Designing an antibody Fv against antibiotic biosynthesis monooxygenase

The target is an antibiotic biosynthesis monooxygenase from Actinomycetes.

Target sequence: MSVCVAILRAKPEHAGEVEATLRDIAAVTRDEEGAVAFVLHRQGPDTFIIYEKYVDDAAREAHFAMPYVSGFVARFGELLVAEPQIEFAEELAGFTR

The site is mostly helical, with adjoining loops and a little strand, and it mixes hydrophobic side chains with acidic ones. The binder is an antibody Fv, numbered sequentially along each chain.

Starting design: VH: QVQLQESGPGLVKPSETLSLTCTVSGFTDKNAVLHWVRQAPGKGLEWLGVILRIGATLYNTPFTSRLTISVDTSKNQFSLKLSSVTAADTAVYYCARLDSKGVYHWGQGTLVTVSS VL: EIVLTQSPDFQSVTPKEKVTITCRASQSVKTNLHWYQQKPDQSPKLLIKHASTLLSGIPSRFSGSGSGTDFTLTINSLEAEDAATYYCQQEYSKYVTFGQGTKLEIK

Co-folded model of the target and the binder:
């Protein structure tokens, strides 16, 4: 399992658009066969934290290249105060209900 | 504002590999997104795939076995290789960069003819 | 895969008339639909993004409308330089797709 944790800090004037875009991405990502989890969190009005899990690294890379994701990636400089923090990890242990 | 230029051989023999480059001038954006699109003479536009500057790719289904898209970040160059070409691969090949406002900037295109 | 079907495939038109081109998506793309103009031997030129947003520098006789599955490009009072092929494009789904094109010629 390939894990991605992303932290995005939106410019205040764009926070609504960033949230709306991330909600749309989450909805469409549900149809990706290799996507196991995509969970969008808010930390304060302008900060979003995303926990993502994919069957393997290839599925994660394919997700980033999807037009509905890469279109958002292209806009990071316009929408965010800084580059997002994106961390990749291997899942070792855990559960979900 | 951003200049894109496709380059490569105009003629490729059947069964060989078609190789093209797209040079994007004046950029250092790690979030760059680049698409390849082709157009056979007298036909419509056909999307081939996309690459992010970080190397992530997605290919259109008919091309998954023959197409490789890559990036050389030190040269600001994106590359396309299409193996085992036939006359059906004769087309004008375009690269297109997606800007931060959701607008595609297209290169002028380069014609590749597959002929013996 | 989202298929975009344009209508008509071809139309011979008289200058100063109103022209309507439609694009129908096989599934909803919400407002993620763009219109391009392509003249012979040129790359495609974006006219309208997100169904209805006219790009800077594009004449106001061009307009777009629609959402979901049904979209329309309108040219109010056609001019001779508008003779071209027009494409719709979506990028809402996993793959980018284009309509088959609509060729406009001047009578």
């Amino acid at each position: 399992m390939s894990v991605c944790v992303a932290i995005l800090r939106a410019k205040p004037e764009h926070a609504g658009e960033v949230e709306a875009t991330l909600r749309d991405i989450a909805a469409v990502t549900r149809d990706e066969e290799g996507a196991v989890a995509f969970v969008l969190h808010r930390q304060g009005p302008d900060t979003f934290i995303i926990y993502e899990k994919y069957v393997d690294d290839a599925a994660r890379e394919a997700h980033f290249a999807m037009p509905y994701v890469s279109g958002f990636v292209a806009r990071f400089g316009e929408l965010l105060v800084a580059e997002p923090q994106i961390e990749f990890a291997e899942e070792l242990a855990g559960f979900t209900r | 504002q951003v200049q894109l230029q496709e380059s490569g051989p105009g003629l490729v023999k059947p069964s060989e590999t078609l190789s093209l480059t797209c040079t994007v001038s004046g950029f250092t954006d790690k979030n760059a997104v680049l698409h390849w699109v082709r157009q056979a003479p007298g036909k419509g536009l056909e999307w081939l795939g996309v690459i992010l500057r970080i190397g992530a790719t997605l290919y259109n289904t008919p091309f998954t076995s023959r197409l490789t898209i890559s990036v050389d970040t030190s040269k600001n160059q994106f590359s396309l290789k299409l193996s085992s070409v036939t006359a059906a691969d004769t087309a004008v090949y375009y690269c297109a960069r997606l800007d931060s406002k959701g607008v595609y900037h297209w290169g002028q295109g380069t014609l590749v003819t597959v002929s013996s | 895969e989202i298929v975009l079907t344009q209508s008509p495939d071809f139309q011979s038109v008289t200058p100063k008339e109103k022209v309507t081109i439609t694009c129908r998506a096989s599934q909803s793309v919400k407002t993620n639909l763009h219109w391009y103009q392509q003249k012979p031997d040129q790359s495609p030129k974006l006219l309208i993004k997100h169904a209805s947003t006219l790009l800077s520098g594009i004449p106001s006789r061009f307009s777009g409308s629609g959402s979901g599955t049904d979209f329309t490009l309108t040219i109010n009072s056609l001019e001779a330089e508008d003779a071209a092929t027009y494409y719709c494009q979506q990028e809402y789904s996993k793959y980018v797709t284009f309509g088959q094109g609509t060729k406009l010629e001047i009578k």

All structures and outcomes here come from computational predictions of the complex, and none is an experimental measurement.

At the start, heavy-chain CDR-H1 lies against target Ser70, Val73, Ala74, Phe76 and Glu83, while CDR-H2 covers target Glu61 and Phe64 through Met66. Light-chain CDR-L3 meets target Val28, Met66 and Pro67, and CDR-L1 forms a salt bridge with target Asp24. Each trial mutates the working design, meaning the best so far, and is compared with it.

Trial 1. Heavy-chain A56W with light-chain K94L sends computed binding sharply down. Heavy-chain Ala56 in CDR-H2 normally rests against target Glu61, and light-chain Lys94 in CDR-L3 against target Met66. The variant cannot be placed reliably on the target, so its contacts are unknown. One mutation adds a large ring and the other removes a positive charge, and this trial cannot separate their effects.

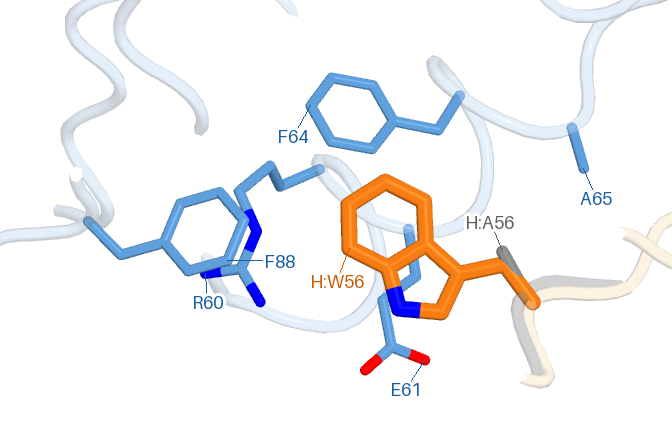
Heavy-chain A56W is overlaid on the earlier pose, with the old side chain gray, the new one orange, and target residues including Glu61, Phe64 and Phe88 blue. These views use one predicted model apiece and draw its polar contacts as dashes; the text goes by what most predictions agree on, which may be fewer bonds.

Trial 2. Heavy-chain I54L scores far below the working design. This CDR-H2 isoleucine has no consistent contact with the target, yet with leucine the model finds no dependable binding arrangement. The contacts do not explain the loss. Isoleucine branches closer to the backbone than leucine does, so an effect on loop shape is one possibility.

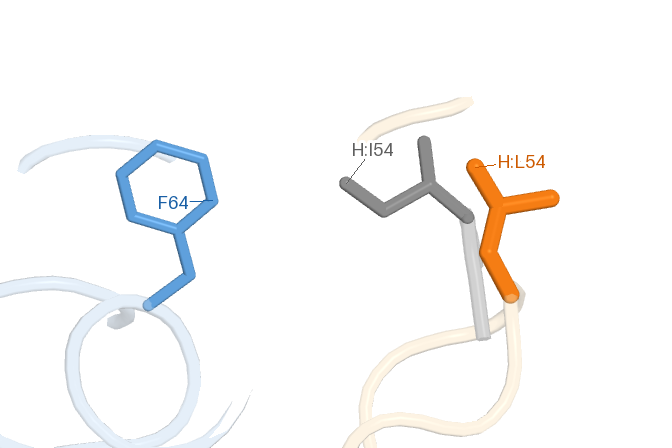
Heavy-chain I54L is shown near target Phe64.

Trial 3. Heavy-chain D99G gives a much poorer predicted binder. The aspartate, in CDR-H3, only grazes target Ala74, and the glycine variant's position on the target is uncertain. With so little direct contact to lose, the cause may lie within the antibody: glycine frees the backbone and could loosen the loop.

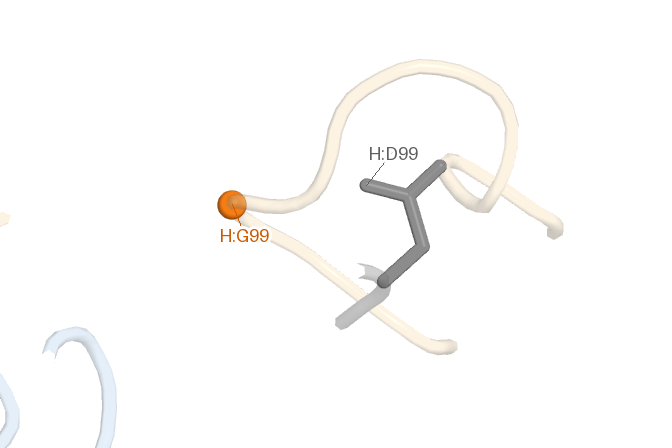
Heavy-chain D99G is overlaid on the earlier pose, with no target residue near enough to draw.

Trial 4. With heavy-chain N31D, computed binding falls steeply. Asn31 in CDR-H1 lies against target Val73 and Phe76 and hydrogen-bonds to target Glu83, whereas the variant yields no trustworthy complex. Aspartate has nearly the same shape but lacks the amide hydrogen-bond donor. It also brings a negative charge beside a glutamate and a hydrophobic patch, a likely mismatch with both.

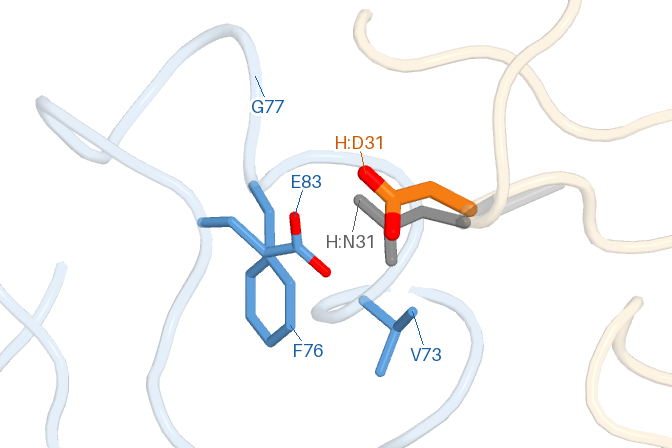
Heavy-chain N31D is shown with target Val73, Phe76, Gly77 and Glu83.

Trial 5. Heavy-chain N31W scores above the working design. Tryptophan gives up the hydrogen bond to target Glu83 but keeps the contacts with target Val73 and Phe76 and extends to Ile86 on a target strand. Next door, heavy-chain Lys30 goes from simple packing against target Glu83 to a salt bridge with it. The broad indole ring probably covers this hydrophobic patch better than a small polar side chain can. N31W is carried forward.

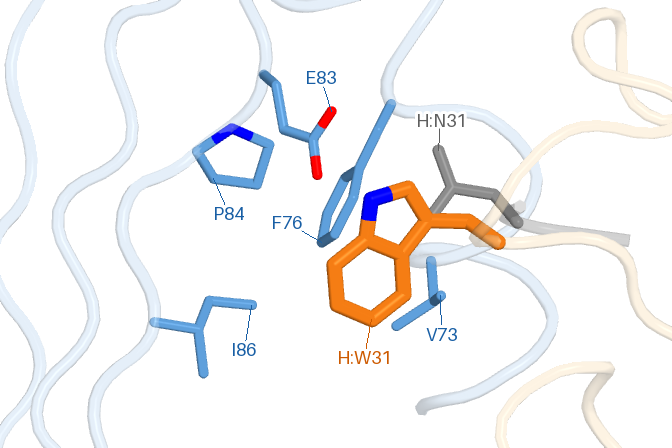
Heavy-chain N31W is shown with target Val73, Phe76, Glu83, Pro84 and Ile86.

Trial 6. Light-chain Y92F/Y95H, both in CDR-L3, makes a better predicted binder. Light-chain Phe92, lacking the tyrosine hydroxyl, stays against target Val28 and adds target Asp24. Light-chain His95 brushes target Pro67, where the tyrosine had no lasting contact. Elsewhere, light-chain Lys94 gains target Glu32, and heavy-chain Trp47 loses target Pro67. The smaller side chains may let the loop settle more closely, although neither mutation can be credited alone. Both join the working design.

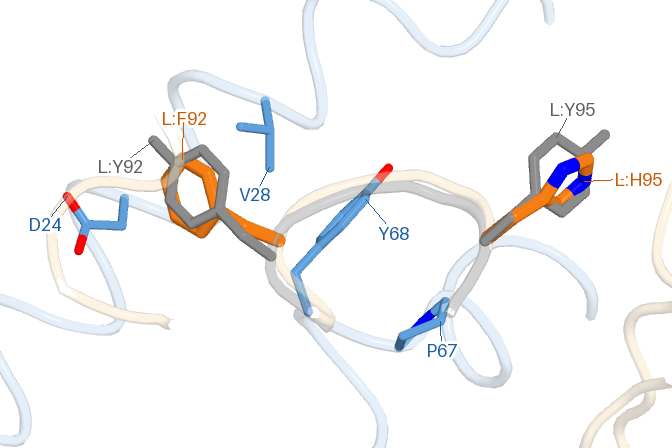
Light-chain Y92F/Y95H is shown with target Asp24, Val28, Pro67 and Tyr68.

Trial 7. Heavy-chain L52T/A56Y lowers computed binding by a wide margin. In CDR-H2, Leu52 spans target Phe64, Ala65 and Ser70, while threonine retains only Ala65. Heavy-chain Tyr56 keeps target Glu61 and adds Ala62, but the antibody shifts on the site. Heavy-chain Trp31, Val33 and Val50 lose target Phe76, Ala74 and Ala65, respectively. Shortening a central hydrophobic side chain may undermine the fit, though the tyrosine could also contribute.

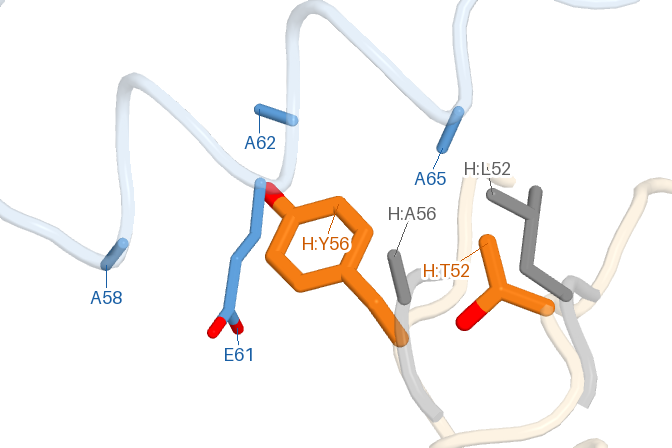
Heavy-chain L52T/A56Y is shown with target Ala58, Glu61, Ala62 and Ala65, with the old binder overlaid on the new pose.

Trial 8. With heavy-chain A56P, computed binding goes up. Proline keeps alanine's contact with target Glu61 and also meets target Phe64, while heavy-chain Trp31 gains target Glu83 and Pro84. The proline ring offers a compact nonpolar surface and restricts the backbone, so it may both improve local packing and steady CDR-H2. A56P is kept.

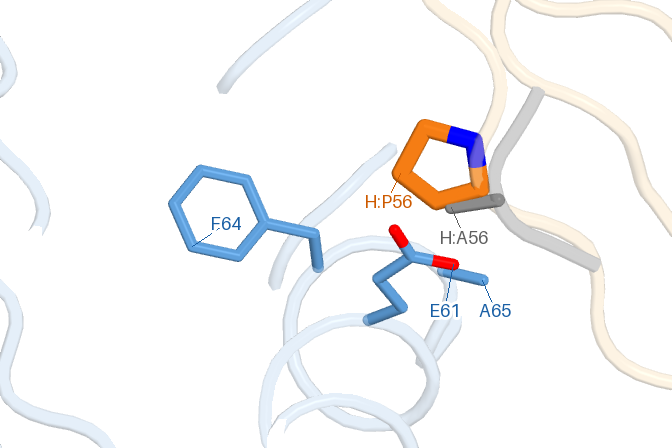
Heavy-chain A56P is shown with target Glu61, Phe64 and Ala65.

Trial 9. Heavy-chain K101R with light-chain S93I scores below the working design. Heavy-chain Lys101 in CDR-H3 forms a salt bridge with target Glu78, but arginine, despite its equal charge, only skims target Arg75 and Glu78. In CDR-L3, isoleucine loses serine's faint contacts with target Pro67 and Tyr68. Neighbouring light-chain Lys94 also loses its contact with target Glu32 and a hydrogen bond to the backbone of target Asp31. Disturbed polar contacts in either loop could account for the decline.

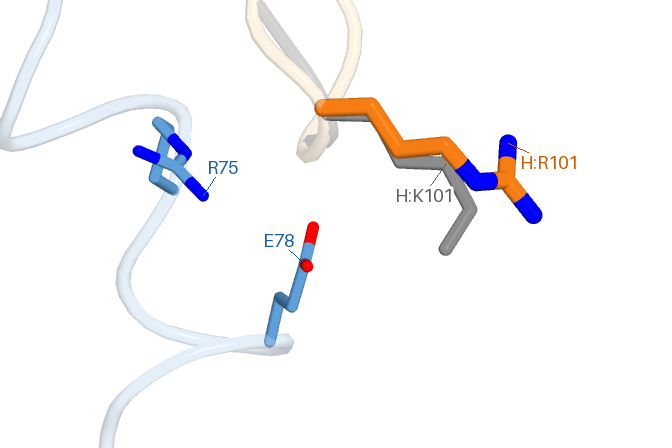
Heavy-chain K101R is shown with target Arg75 and Glu78.

Trial 10. Heavy-chain T57D is a far poorer predicted binder. The CDR-H2 threonine makes only glancing contact with target Ala62 and Ala65, and the aspartate variant has no reliable placement. A new negative charge may be unwelcome on a loop that faces target Glu61, but the threonine's slight contacts cannot settle the cause.

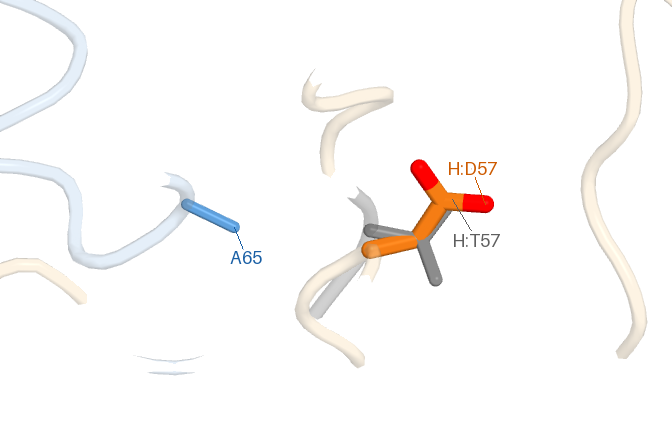
Heavy-chain T57D is overlaid on the earlier pose beside target Ala65.

Trial 11. Heavy-chain P56F/S100D leaves computed binding about where it was. Phenylalanine keeps target Glu61 and Phe64 and reaches target Phe88, so an aromatic ring can fit here. In CDR-H3, Ser100's backbone hydrogen bond to target Arg75 gives way to marginal contacts with target Ala74, Arg75 and Glu78. Heavy-chain Trp31 trades target Glu83 and Pro84 for Phe64, heavy-chain Lys101 gains packing against target Glu78, and heavy-chain Leu52 loses target Ser70. Gains and losses may cancel, and neither mutation is kept.

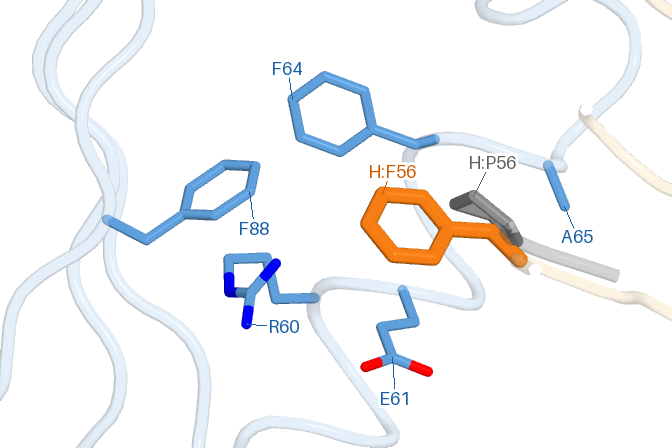
Heavy-chain P56F is shown with target Arg60, Glu61, Phe64, Ala65 and Phe88.

Trial 12. Heavy-chain V33P/T57A scores far below the working design. Val33 in CDR-H1 sits against target Ser70 and Ala74, but proline holds only Ser70, and heavy-chain Ala57 makes no persistent contact. Heavy-chain Lys30 loses its salt bridge, and heavy-chain Trp31 loses target Phe76 and Glu83. New contacts from that tryptophan to target Phe64 and from heavy-chain Leu58 to target Ala62 do not compensate. Proline may distort CDR-H1, but trial 10 suggests that losing the threonine could matter too.

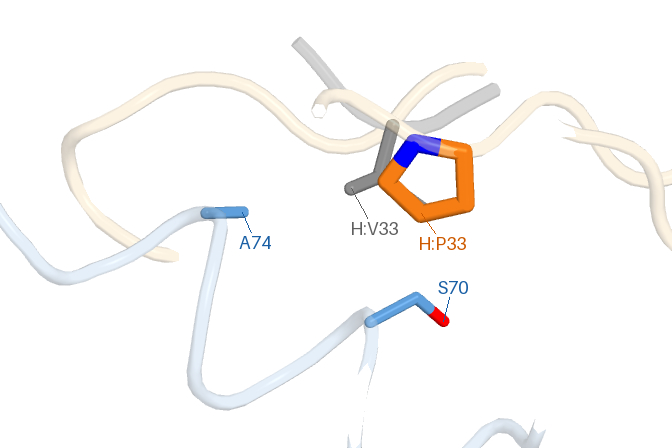
Heavy-chain V33P is shown with target Ser70 and Ala74.

Trial 13. Light-chain L55I makes no appreciable difference to computed binding. Neither leucine nor isoleucine at this CDR-L2 position holds a contact with the target. The result fits a conservative exchange outside the interface, although trial 2 shows that such exchanges are not always harmless.

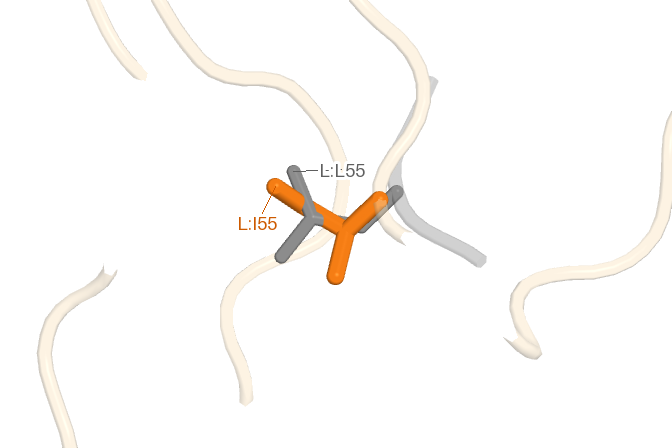
Light-chain L55I is shown with no target residue near enough to draw.

Trial 14. Heavy-chain S100Q scores about level with the working design. Glutamine preserves the backbone hydrogen bond to target Arg75, lies against target Gly77 and hydrogen-bonds to the backbone of target Glu78. Across the interface, however, light-chain Lys94 loses target Asp31 and Glu32. The longer side chain's local gains may be offset by that loss, and serine stays.

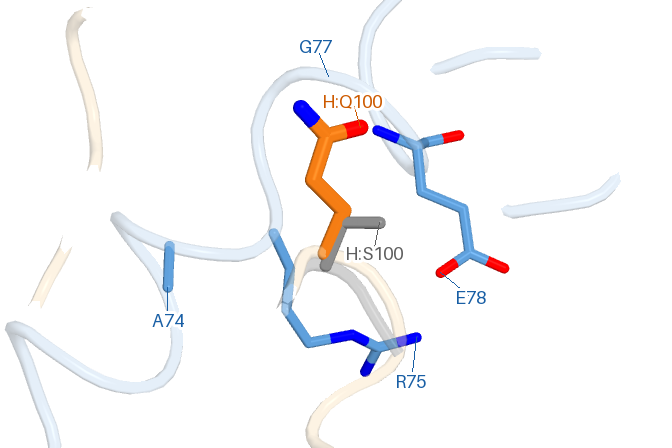
Heavy-chain S100Q is shown with target Ala74, Arg75, Gly77 and Glu78.

Trial 15. Heavy-chain S100Y with light-chain K94L produces a large drop in computed binding. In the working design, heavy-chain Ser100 has its backbone hydrogen bond to target Arg75, while light-chain Lys94 bonds to the backbone of target Asp31 and lies along target Glu32 and Met66. The variant gives no credible complex. Leucine can neither donate that side-chain hydrogen bond nor complement the nearby acids. K94L also appears in trial 1, which makes it a suspect, but neither trial isolates it.

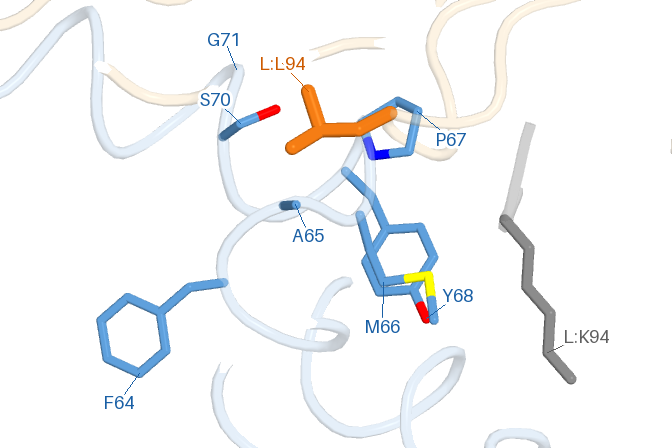
Light-chain K94L is overlaid on the earlier pose near target residues including Met66, Pro67 and Tyr68.

Trial 16. Light-chain E91M is about as good a predicted binder as the working design. Glu91 in CDR-L3 makes a backbone-to-backbone hydrogen bond with target Tyr68, whereas methionine only brushes target Pro67 and Tyr68. Heavy-chain Lys101 gains packing against target Glu78, and heavy-chain Leu98 loses target Gly71. The glutamate's charge seems dispensable, but the mutation offers no advantage and is not kept.

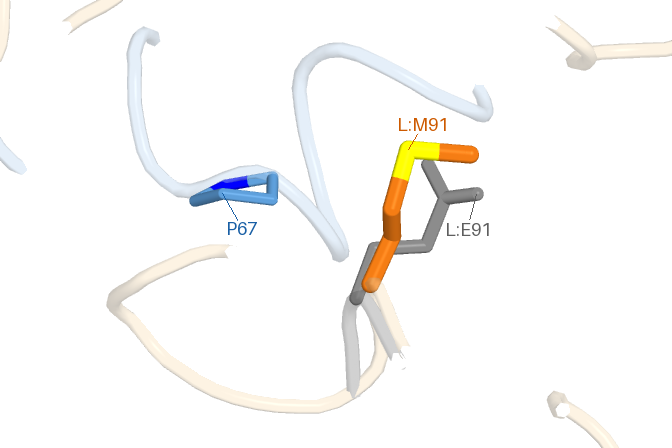
Light-chain E91M is shown beside target Pro67.

Trial 17. With light-chain K30R, computed binding holds roughly steady. Arginine in CDR-L1 retains the salt bridge with target Asp24, though it lacks lysine's packing against that residue. The charge pairing probably matters more here than the exact shape of the side chain. The working design keeps lysine.

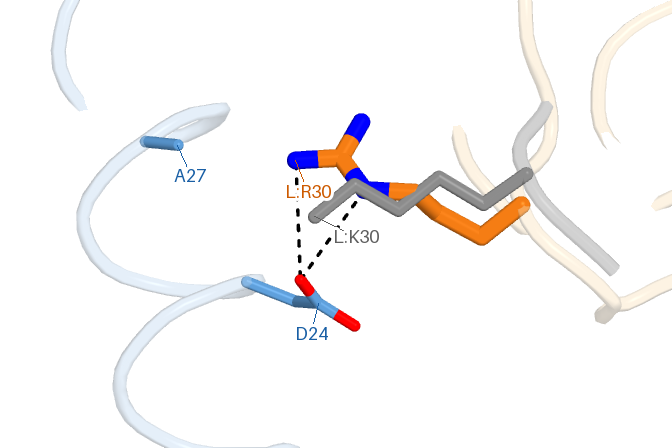
Light-chain K30R is shown with target Asp24 and Ala27.

The best design overall is the one from trial 8, carrying heavy-chain N31W/A56P and light-chain Y92F/Y95H. It is a far better predicted binder than the starting design, and its interface is modelled with confidence.

Final design: VH: QVQLQESGPGLVKPSETLSLTCTVSGFTDKWAVLHWVRQAPGKGLEWLGVILRIGPTLYNTPFTSRLTISVDTSKNQFSLKLSSVTAADTAVYYCARLDSKGVYHWGQGTLVTVSS VL: EIVLTQSPDFQSVTPKEKVTITCRASQSVKTNLHWYQQKPDQSPKLLIKHASTLLSGIPSRFSGSGSGTDFTLTINSLEAEDAATYYCQQEFSKHVTFGQGTKLEIK

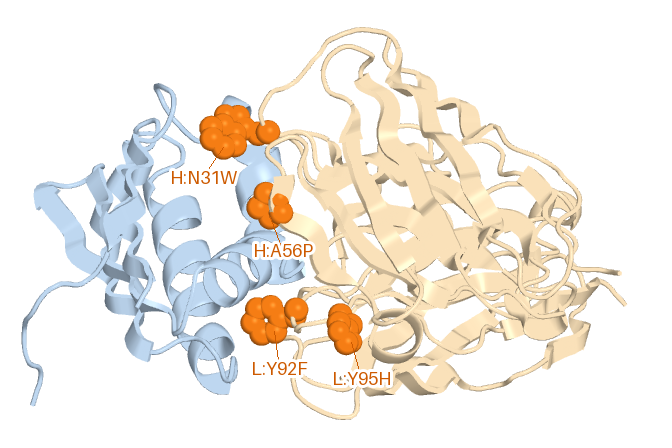
The whole final complex is shown with the target pale blue, the binder pale orange, and the side chains that differ from the start as orange spheres.

Against this target, the predictions favor hydrophobic packing bordered by positive charges. The clearest preferences are tryptophan at heavy-chain position 31, over target Val73 and Phe76, and proline at heavy-chain position 56, against target Glu61 and Phe64. Heavy-chain Val33 and Leu52 supply nonpolar contact with the helical surface, although the evidence for each comes from paired mutations. Light-chain Phe92 and His95 are favored as a pair, with the phenylalanine against target Asp24 and Val28.

Around that core, the favored design sets heavy-chain Lys30 against target Glu83, heavy-chain Lys101 against target Glu78, and light-chain Lys94 against target Asp31 and Glu32. Either lysine or arginine serves at light-chain position 30, facing target Asp24. The predictions argue against aspartate at heavy-chain positions 31 and 57, and for caution in removing light-chain Lys94 or putting proline at heavy-chain position 33. They also favor retaining heavy-chain Ile54, Thr57 and Asp99, where the single mutations tried cost a great deal of computed binding despite little direct contact with the target.